Nanobody design against SpoIIAA-like from Roseivirga pacifica

The target is the SpoIIAA-like protein of Roseivirga pacifica, with this sequence: MKTQKTIALVEGYVYANYHVEKDVLVVVAFGKRADYSIENHIVSIEAYQRVKKVCVELGLKKMLIVSEVLGRIFITELKAMKDHIMRIDPSVSKGIKVVLVDTNYGSYLDNLFVEQTVISKGVEFRVFHDEAKGREWIGL

The starting nanobody, numbered sequentially rather than by an antibody scheme, is: QVQLVESGGGLVQAGGSLRLSCAASGSGFSTSPVGWYRQAPGKQRELVAAISSRGFTNYADSVKGRFTLSRDNAKNTVYLQMNSLKPEDTAVYYCNVQSYEEYWGQGTQVTVSS

In silico complex, binder last:
Amino acid sequence: MKTQKTIALVEGYVYANYHVEKDVLVVVAFGKRADYSIENHIVSIEAYQRVKKVCVELGLKKMLIVSEVLGRIFITELKAMKDHIMRIDPSVSKGIKVVLVDTNYGSYLDNLFVEQTVISKGVEFRVFHDEAKGREWIGL
Amino acid sequence: QVQLVESGGGLVQAGGSLRLSCAASGSGFSTSPVGWYRQAPGKQRELVAAISSRGFTNYADSVKGRFTLSRDNAKNTVYLQMNSLKPEDTAVYYCNVQSYEEYWGQGTQVTVSS
């Protein structure tokens, strides 16, 4: 039986396909951001909480997210993104080792900029541009 | 560095079909998502279809069921099959690859006459 599924993170715009490899939930995000506003980006961040709950329901403690979403956050909104991350309840995430691979280099730099903010919430988290390095780090 | 060349545009009657190609040179194509955008005169550029490096696709509502996006990573090429074309599809079509940086082609004109 396949465990592969596709769900909407932002209906009409951003989707995630997930499947299991070894002990890792592998998630590929794709599509395009509705616009570049911080509000729509925050909605996408919060939608990943549903994917983290899938990881828990499957009894997994590792998640690899490969982001191929078209579009980019403007650098000037990164402070607001950090502030939002600080307000998120980390309880679902604290049991899961998370790797984010961002194939868009600009988005990779944006997420790398907030990496320490996520870690400061007690979440085991790393950001890569190169999928092969992300897979190696998480044991794939 | 990625360079993109669109081709396959032209003039076609309503109800007809065209197949656009986006050929990429350079490294990183096979690991990158590709989007097709279009821009009609006086309008903002809009996403028509996107395909992930693994072949997952997303379409604008206006083209669902009529357009099919596919990729051939061995040839570093993405194809947009456009069927049942309407005058409203008239636009310059641009290919976009997001890898190290964001890359755009020069565009190919599609004109659908009634």

All structures and binding changes here are computational predictions, not experimental observations.

The first trial makes p.Ser53Tyr in the binder's CDR2, where Ser53 hydrogen-bonds to target Glu68 through both backbone and side chain. With this mutation, predicted binding comes out stronger than for the starting design, and the variant becomes the template, the best design so far, on which further mutations are made. Tyr53 keeps only the backbone bond, but binder Ser52 and the backbone of binder Arg54 now also bond to Glu68, and Arg54 is no longer close to the like charge of target Arg135. The gain probably comes from the loop settling around Glu68, although CDR3 loses some contact with target Leu70 and Tyr105.

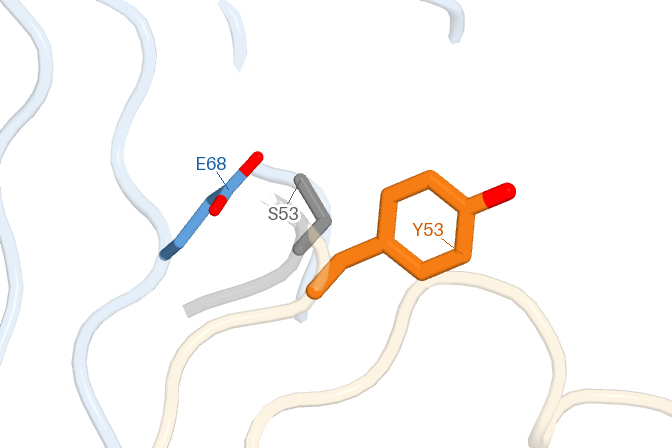
The p.Ser53Tyr site beside target Glu68, with the old side chain gray, the new one orange and the target blue. Here and below, any dashes link polar atoms that lie close in one sampled model; only those that persist from model to model count as bonds in the text.

Trial 2 makes p.Gly35Asp + p.Ser52Glu. Gly35, in CDR1, only grazes target Leu70, while Ser52 lies against target Glu68 and hydrogen-bonds to it. Next to the template, this variant is predicted to bind far worse. No reliable complex emerges. A longer, acidic side chain could both crowd and repel Glu68, and an aspartate suits a leucine neighbor poorly, but the two effects cannot be separated.

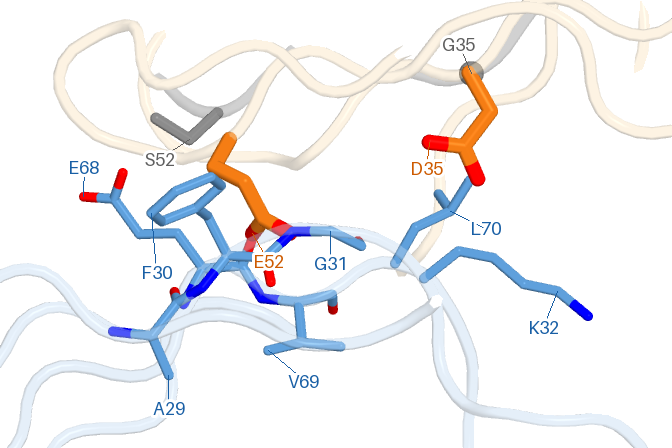
p.Gly35Asp + p.Ser52Glu laid onto the template's pose, near target Glu68 and Leu70.

Trial 3 makes p.Phe56Asn + p.Asn58Asp in CDR2. Phe56 rests on the target's strand residues Asn17, Val28 and Phe30, and Asn58 on target Tyr15. The predicted outcome for target engagement is a large loss. The placement of the binder becomes uncertain, plausibly because a small polar residue and a charge are poor partners for this mostly nonpolar surface.

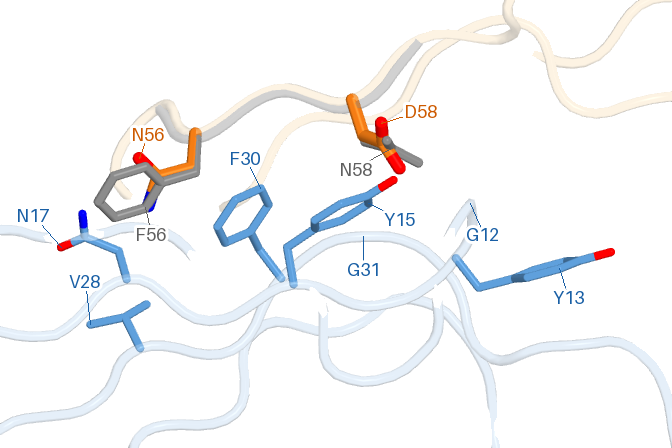
p.Phe56Asn + p.Asn58Asp superimposed on the template's pose, with target Tyr15, Asn17, Val28 and Phe30.

Trial 4 makes p.Arg54Trp + p.Tyr100Ile. Arg54 forms salt bridges with target Glu68 and Glu131, bonds to Glu68 through its backbone and touches target Val28. Tyr100, in CDR3, leans on target Tyr105. With these mutations, modelled binding comes out far weaker than for the template. There is no trustworthy pose to inspect. Tryptophan cannot pair with the glutamates as arginine does, which is a likely cause, though Ile100 may contribute.

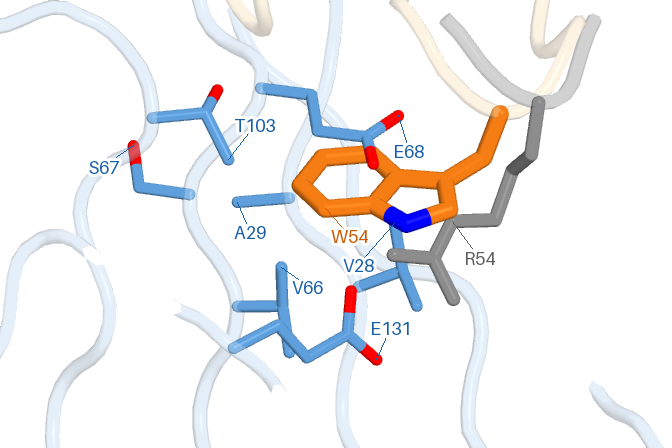
p.Arg54Trp laid onto the template's pose, among target Val28, Glu68 and Glu131.

Trial 5 makes p.Pro33Val + p.Ser52Gly. Pro33, in CDR1, sits against target Glu68 and Leu70, and Ser52 supplies its hydrogen bond to Glu68. Relative to the template, the variant is expected to bind worse. Val33 touches the same residues as the proline, but Gly52 hardly reaches Glu68. Binder Asn58 loses target Tyr15 and binder Gln98 loses its bond to target Asn104, while binder Leu47 and Tyr53 gain packing. Losing the proline's rigidity may matter, but the contacts do not show which mutation is responsible.

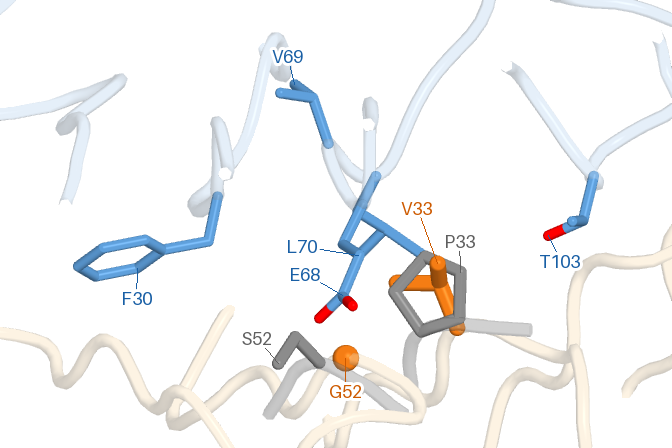
p.Pro33Val + p.Ser52Gly beside target Glu68, Val69 and Leu70.

Trial 6 makes p.Arg54Tyr, replacing the arginine that bridges target Glu68 and Glu131. The computed effect on engagement is a large loss. The variant has no dependable pose, and this time a single mutation is the cause. Together with the tryptophan result, it suggests that this acidic site needs a positive charge on a long, flexible side chain, which an aromatic ring cannot supply.

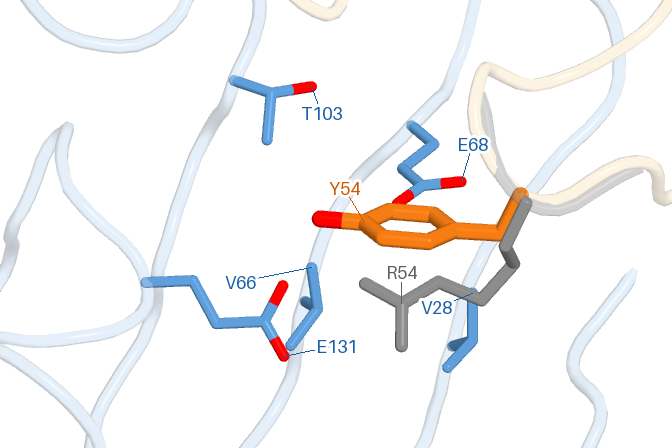
p.Arg54Tyr placed on the template's pose, near target Val28, Glu68 and Glu131.

Trial 7 makes p.Ser52Thr, at the serine that touches and hydrogen-bonds to target Glu68. With threonine here, predicted binding comes out far weaker than for the template. No convincing complex forms, even though the hydroxyl is retained. The likely explanation is that there is too little room beside Glu68 for even an extra methyl group.

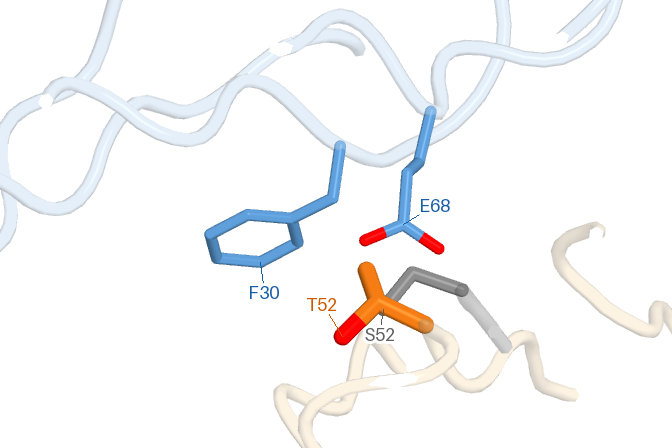
p.Ser52Thr with target Phe30 and Glu68.

Trial 8 makes p.Phe56Trp + p.Ser99Arg. Phe56 covers target Asn17, Val28 and Phe30, whereas Ser99, in CDR3, only brushes target Asn104, Tyr105 and Gly106. Next to the template, the variant is predicted to bind far worse. Its position on the target is unresolved. Both replacements add bulk, so either the larger ring or the long, charged arginine may fail to fit.

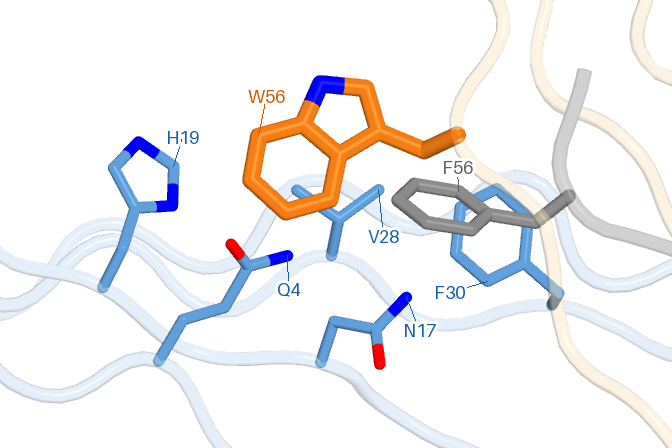
p.Phe56Trp over target Asn17, Val28 and Phe30.

Trial 9 makes p.Gln98Asp + p.Ser99Asn. Gln98 lies along target Gly71 and Arg72, with its side chain bonding to the Gly71 backbone and its own backbone to target Asn104. Ser99 makes only light contact. The predicted outcome for engagement is a loss. Asp98 retains just a faint touch on target Leu70 and Asn104, Asn99 hydrogen-bonds to target Tyr36, and binder Tyr100 moves from target Tyr105 to Arg72 and Phe74. Aspartate is shorter than glutamine and has no side-chain hydrogen to donate, so it probably cannot hold the target loop in the same way.

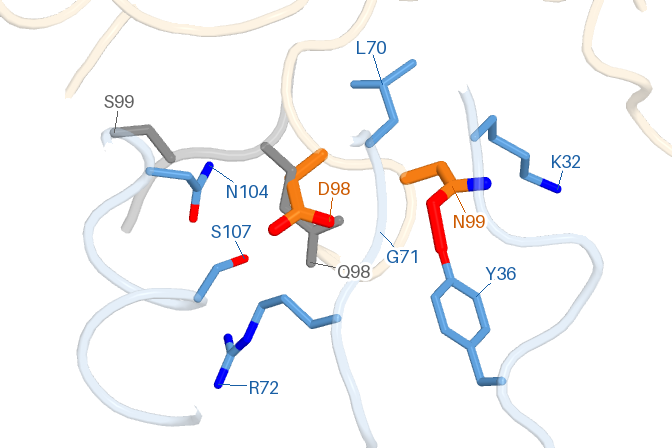
p.Gln98Asp + p.Ser99Asn with target Tyr36, Gly71, Arg72 and Asn104.

Trial 10 makes p.Asn58Val + p.Asn96Phe. Asn58 contacts target Tyr15, and Asn96, at the base of CDR3, scarcely meets target Leu70. With this pair, modelled binding comes out stronger than for the template, and both mutations are carried forward. Val58 reaches target Phe30 and Gly31 as well as Tyr15, and Phe96 settles against Leu70, while binder Tyr100 leaves target Tyr105. Each mutation puts a hydrophobic side chain on a hydrophobic surface, so either or both could account for the gain.

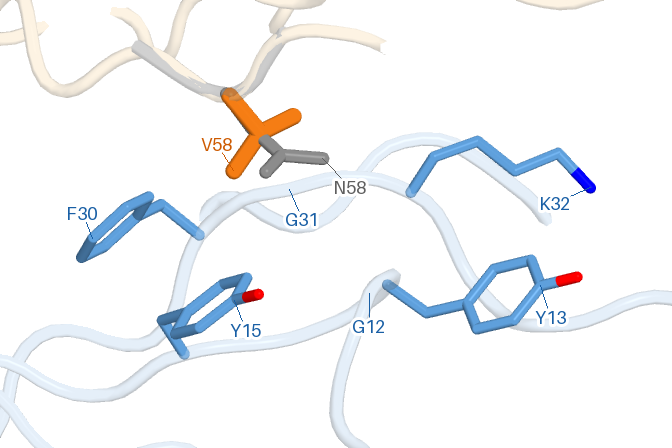
p.Asn58Val beside target Tyr15, Phe30 and Gly31.

Trial 11 makes p.Arg54Tyr + p.Ser99Gln on the new template. Arg54 still pairs with target Glu68 and Glu131, and Ser99 now shares a main-chain hydrogen bond with target Gly106. Compared with the template, the variant is expected to bind far worse. It yields no credible pose. Since p.Arg54Tyr did the same alone, the missing salt bridges are a sufficient likely reason, and little is learned about Gln99.

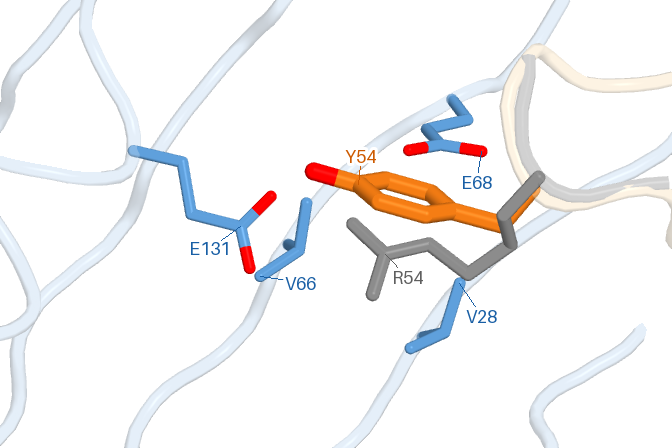
p.Arg54Tyr laid onto the template's pose, with target Val66, Glu68 and Glu131.

Trial 12 makes p.Ser52Phe + p.Phe56Met. Ser52 bonds to target Glu68, and Phe56 lies on target Asn17, Val28 and Phe30. The computed result for engagement is a large loss. The binder cannot be placed with confidence. A ring is unlikely to fit at position 52 if threonine does not, so whether methionine could stand in at position 56 stays open.

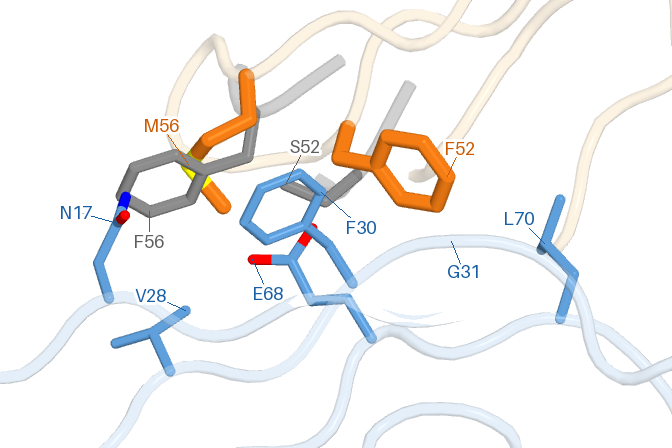
p.Ser52Phe + p.Phe56Met near target Val28, Phe30 and Glu68.

Trial 13 makes p.Tyr53Phe + p.Phe56Trp. Tyr53 bonds to target Glu68 through its backbone, and Phe56 occupies the patch around target Val28 and Phe30. With these mutations, predicted binding comes out far weaker than for the template. Again no reliable pose results. Phenylalanine could keep a backbone bond, and Trp56 also featured in the loss in trial 8, so suspicion falls on the oversized ring, although it is not tested alone.

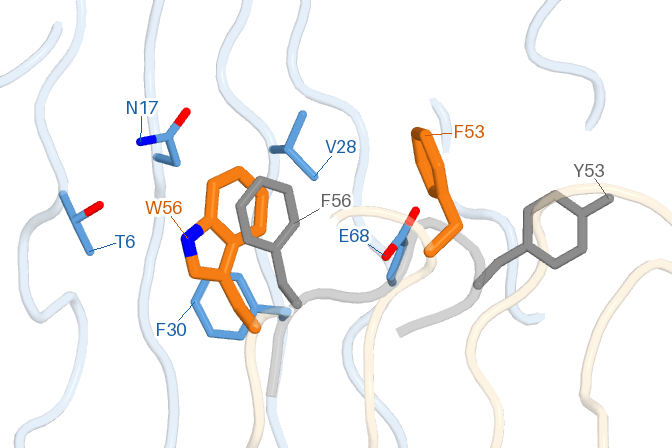
p.Tyr53Phe + p.Phe56Trp with target Asn17, Val28, Phe30 and Glu68.

Trial 14 makes p.Val34Trp + p.Ser52Gly. Val34, in CDR1, has only glancing contact with target Leu70, and Ser52 is bonded to target Glu68. Next to the template, the variant is predicted to bind better, and it becomes the new template. Neither new residue touches the target much, so their own contacts do not explain the gain. Nearby, binder Thr31 now packs against and hydrogen-bonds to target Thr103, while binder Gln98 loses its bond to target Asn104. The pair may let the loops reseat. Gly52 also appeared in the weaker variant of trial 5, so it cannot be credited alone, but the serine's hydrogen bond appears dispensable.

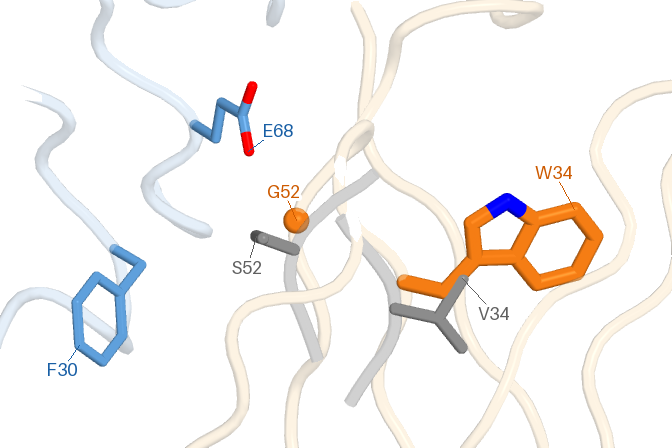
p.Val34Trp + p.Ser52Gly, with target Phe30 and Glu68.

Trial 15 makes p.Tyr53Trp + p.Gln98Met. Tyr53 now rests on target Glu68 besides bonding to it, and Gln98 hydrogen-bonds to the backbone of target Gly71 and Arg72. The predicted outcome for engagement is a large loss. No well-defined complex remains. Methionine is about as long as glutamine but lacks the amide for those bonds, and the bigger ring at position 53 may add strain.

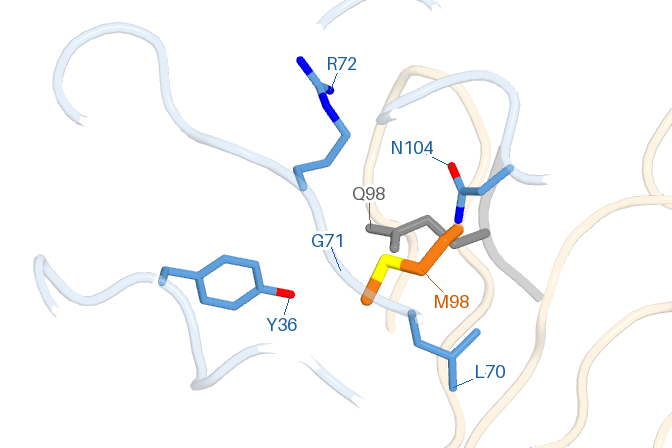
p.Gln98Met beside target Leu70, Gly71, Arg72 and Asn104.

Trial 16 makes p.Pro33Asp. In this template, Pro33 nestles among target Glu68, Val69, Leu70 and Asn104. With aspartate here, modelled binding comes out far weaker than for the template. The pose is no longer dependable. The mutation removes a rigid ring and would put a negative charge among nonpolar residues and next to Glu68, all of which is probably costly.

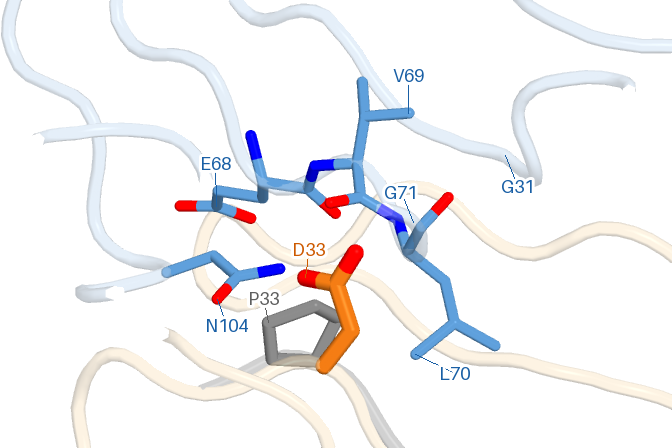
p.Pro33Asp superimposed on the template's pose, among target Glu68, Val69, Leu70 and Asn104.

Trial 17 makes p.Gln98Tyr, at the glutamine that grips the backbone of target Gly71 and Arg72. Relative to the template, the variant is expected to bind worse. Tyr98 still lies against both residues, and it adds packing and a backbone bond with target Asn104. However, the glutamine's hydrogen bonds are gone, as is the backbone bond from binder Tyr100 to Arg72. Extra packing seems not to make up for the amide.

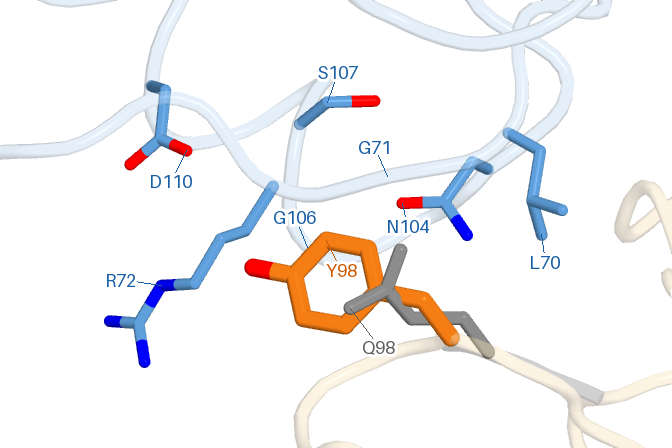
p.Gln98Tyr with target Gly71, Arg72 and Asn104.

Trial 18 makes p.Phe56Ser, at the ring covering target Asn17, Val28 and Phe30. The computed effect on engagement is a large loss. No reliable binding mode is found. This single mutation shows that the design depends on position 56, most likely because the patch needs a nonpolar side chain of the right size and shape.

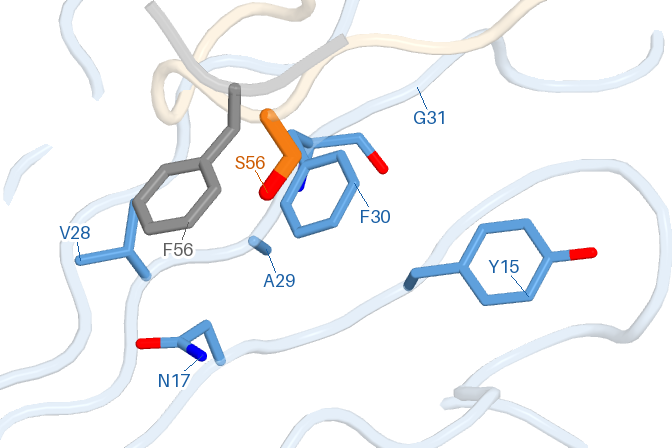
p.Phe56Ser laid onto the template's pose, over target Asn17, Val28 and Phe30.

The best design overall comes from trial 14 and carries p.Val34Trp + p.Ser52Gly + p.Ser53Tyr + p.Asn58Val + p.Asn96Phe. It is predicted to bind far better than the starting nanobody, with a confidently modelled interface.

Its sequence is: QVQLVESGGGLVQAGGSLRLSCAASGSGFSTSPWGWYRQAPGKQRELVAAIGYRGFTVYADSVKGRFTLSRDNAKNTVYLQMNSLKPEDTAVYYCFVQSYEEYWGQGTQVTVSS

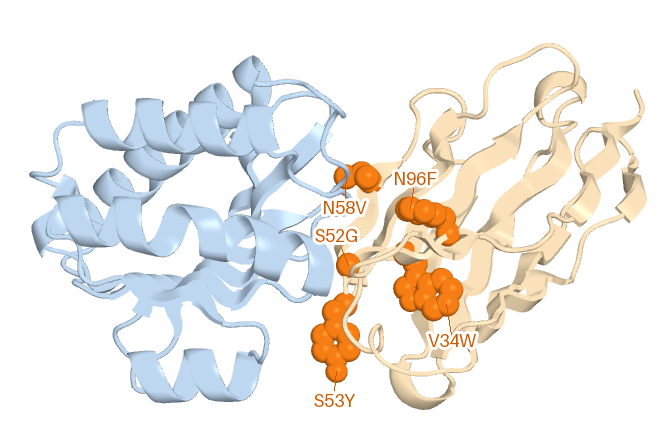
The final complex, with the target pale blue, the binder pale orange and the side chains that differ from the start as orange spheres.

The predictions favor a binder whose CDR2 wraps closely around target Glu68. That means arginine at binder position 54 to pair with Glu68 and Glu131, even with target Arg135 nearby, tyrosine at 53, and nothing larger than serine at 52. On the target's strands, they favor phenylalanine at binder position 56 over Asn17, Val28 and Phe30, with valine at 58 beside Tyr15. Along the target loop from Val69 to Arg72, they favor proline at binder position 33, phenylalanine at 96 against Leu70, and glutamine at 98 to bond with the exposed backbone. Val58 and Phe96 are supported only as a pair, as are Trp34 and Gly52. The changes to avoid are aromatics in place of Arg54, added bulk at 52, a small polar residue or probably tryptophan at 56, an acid at 33, and loss of the amide at 98.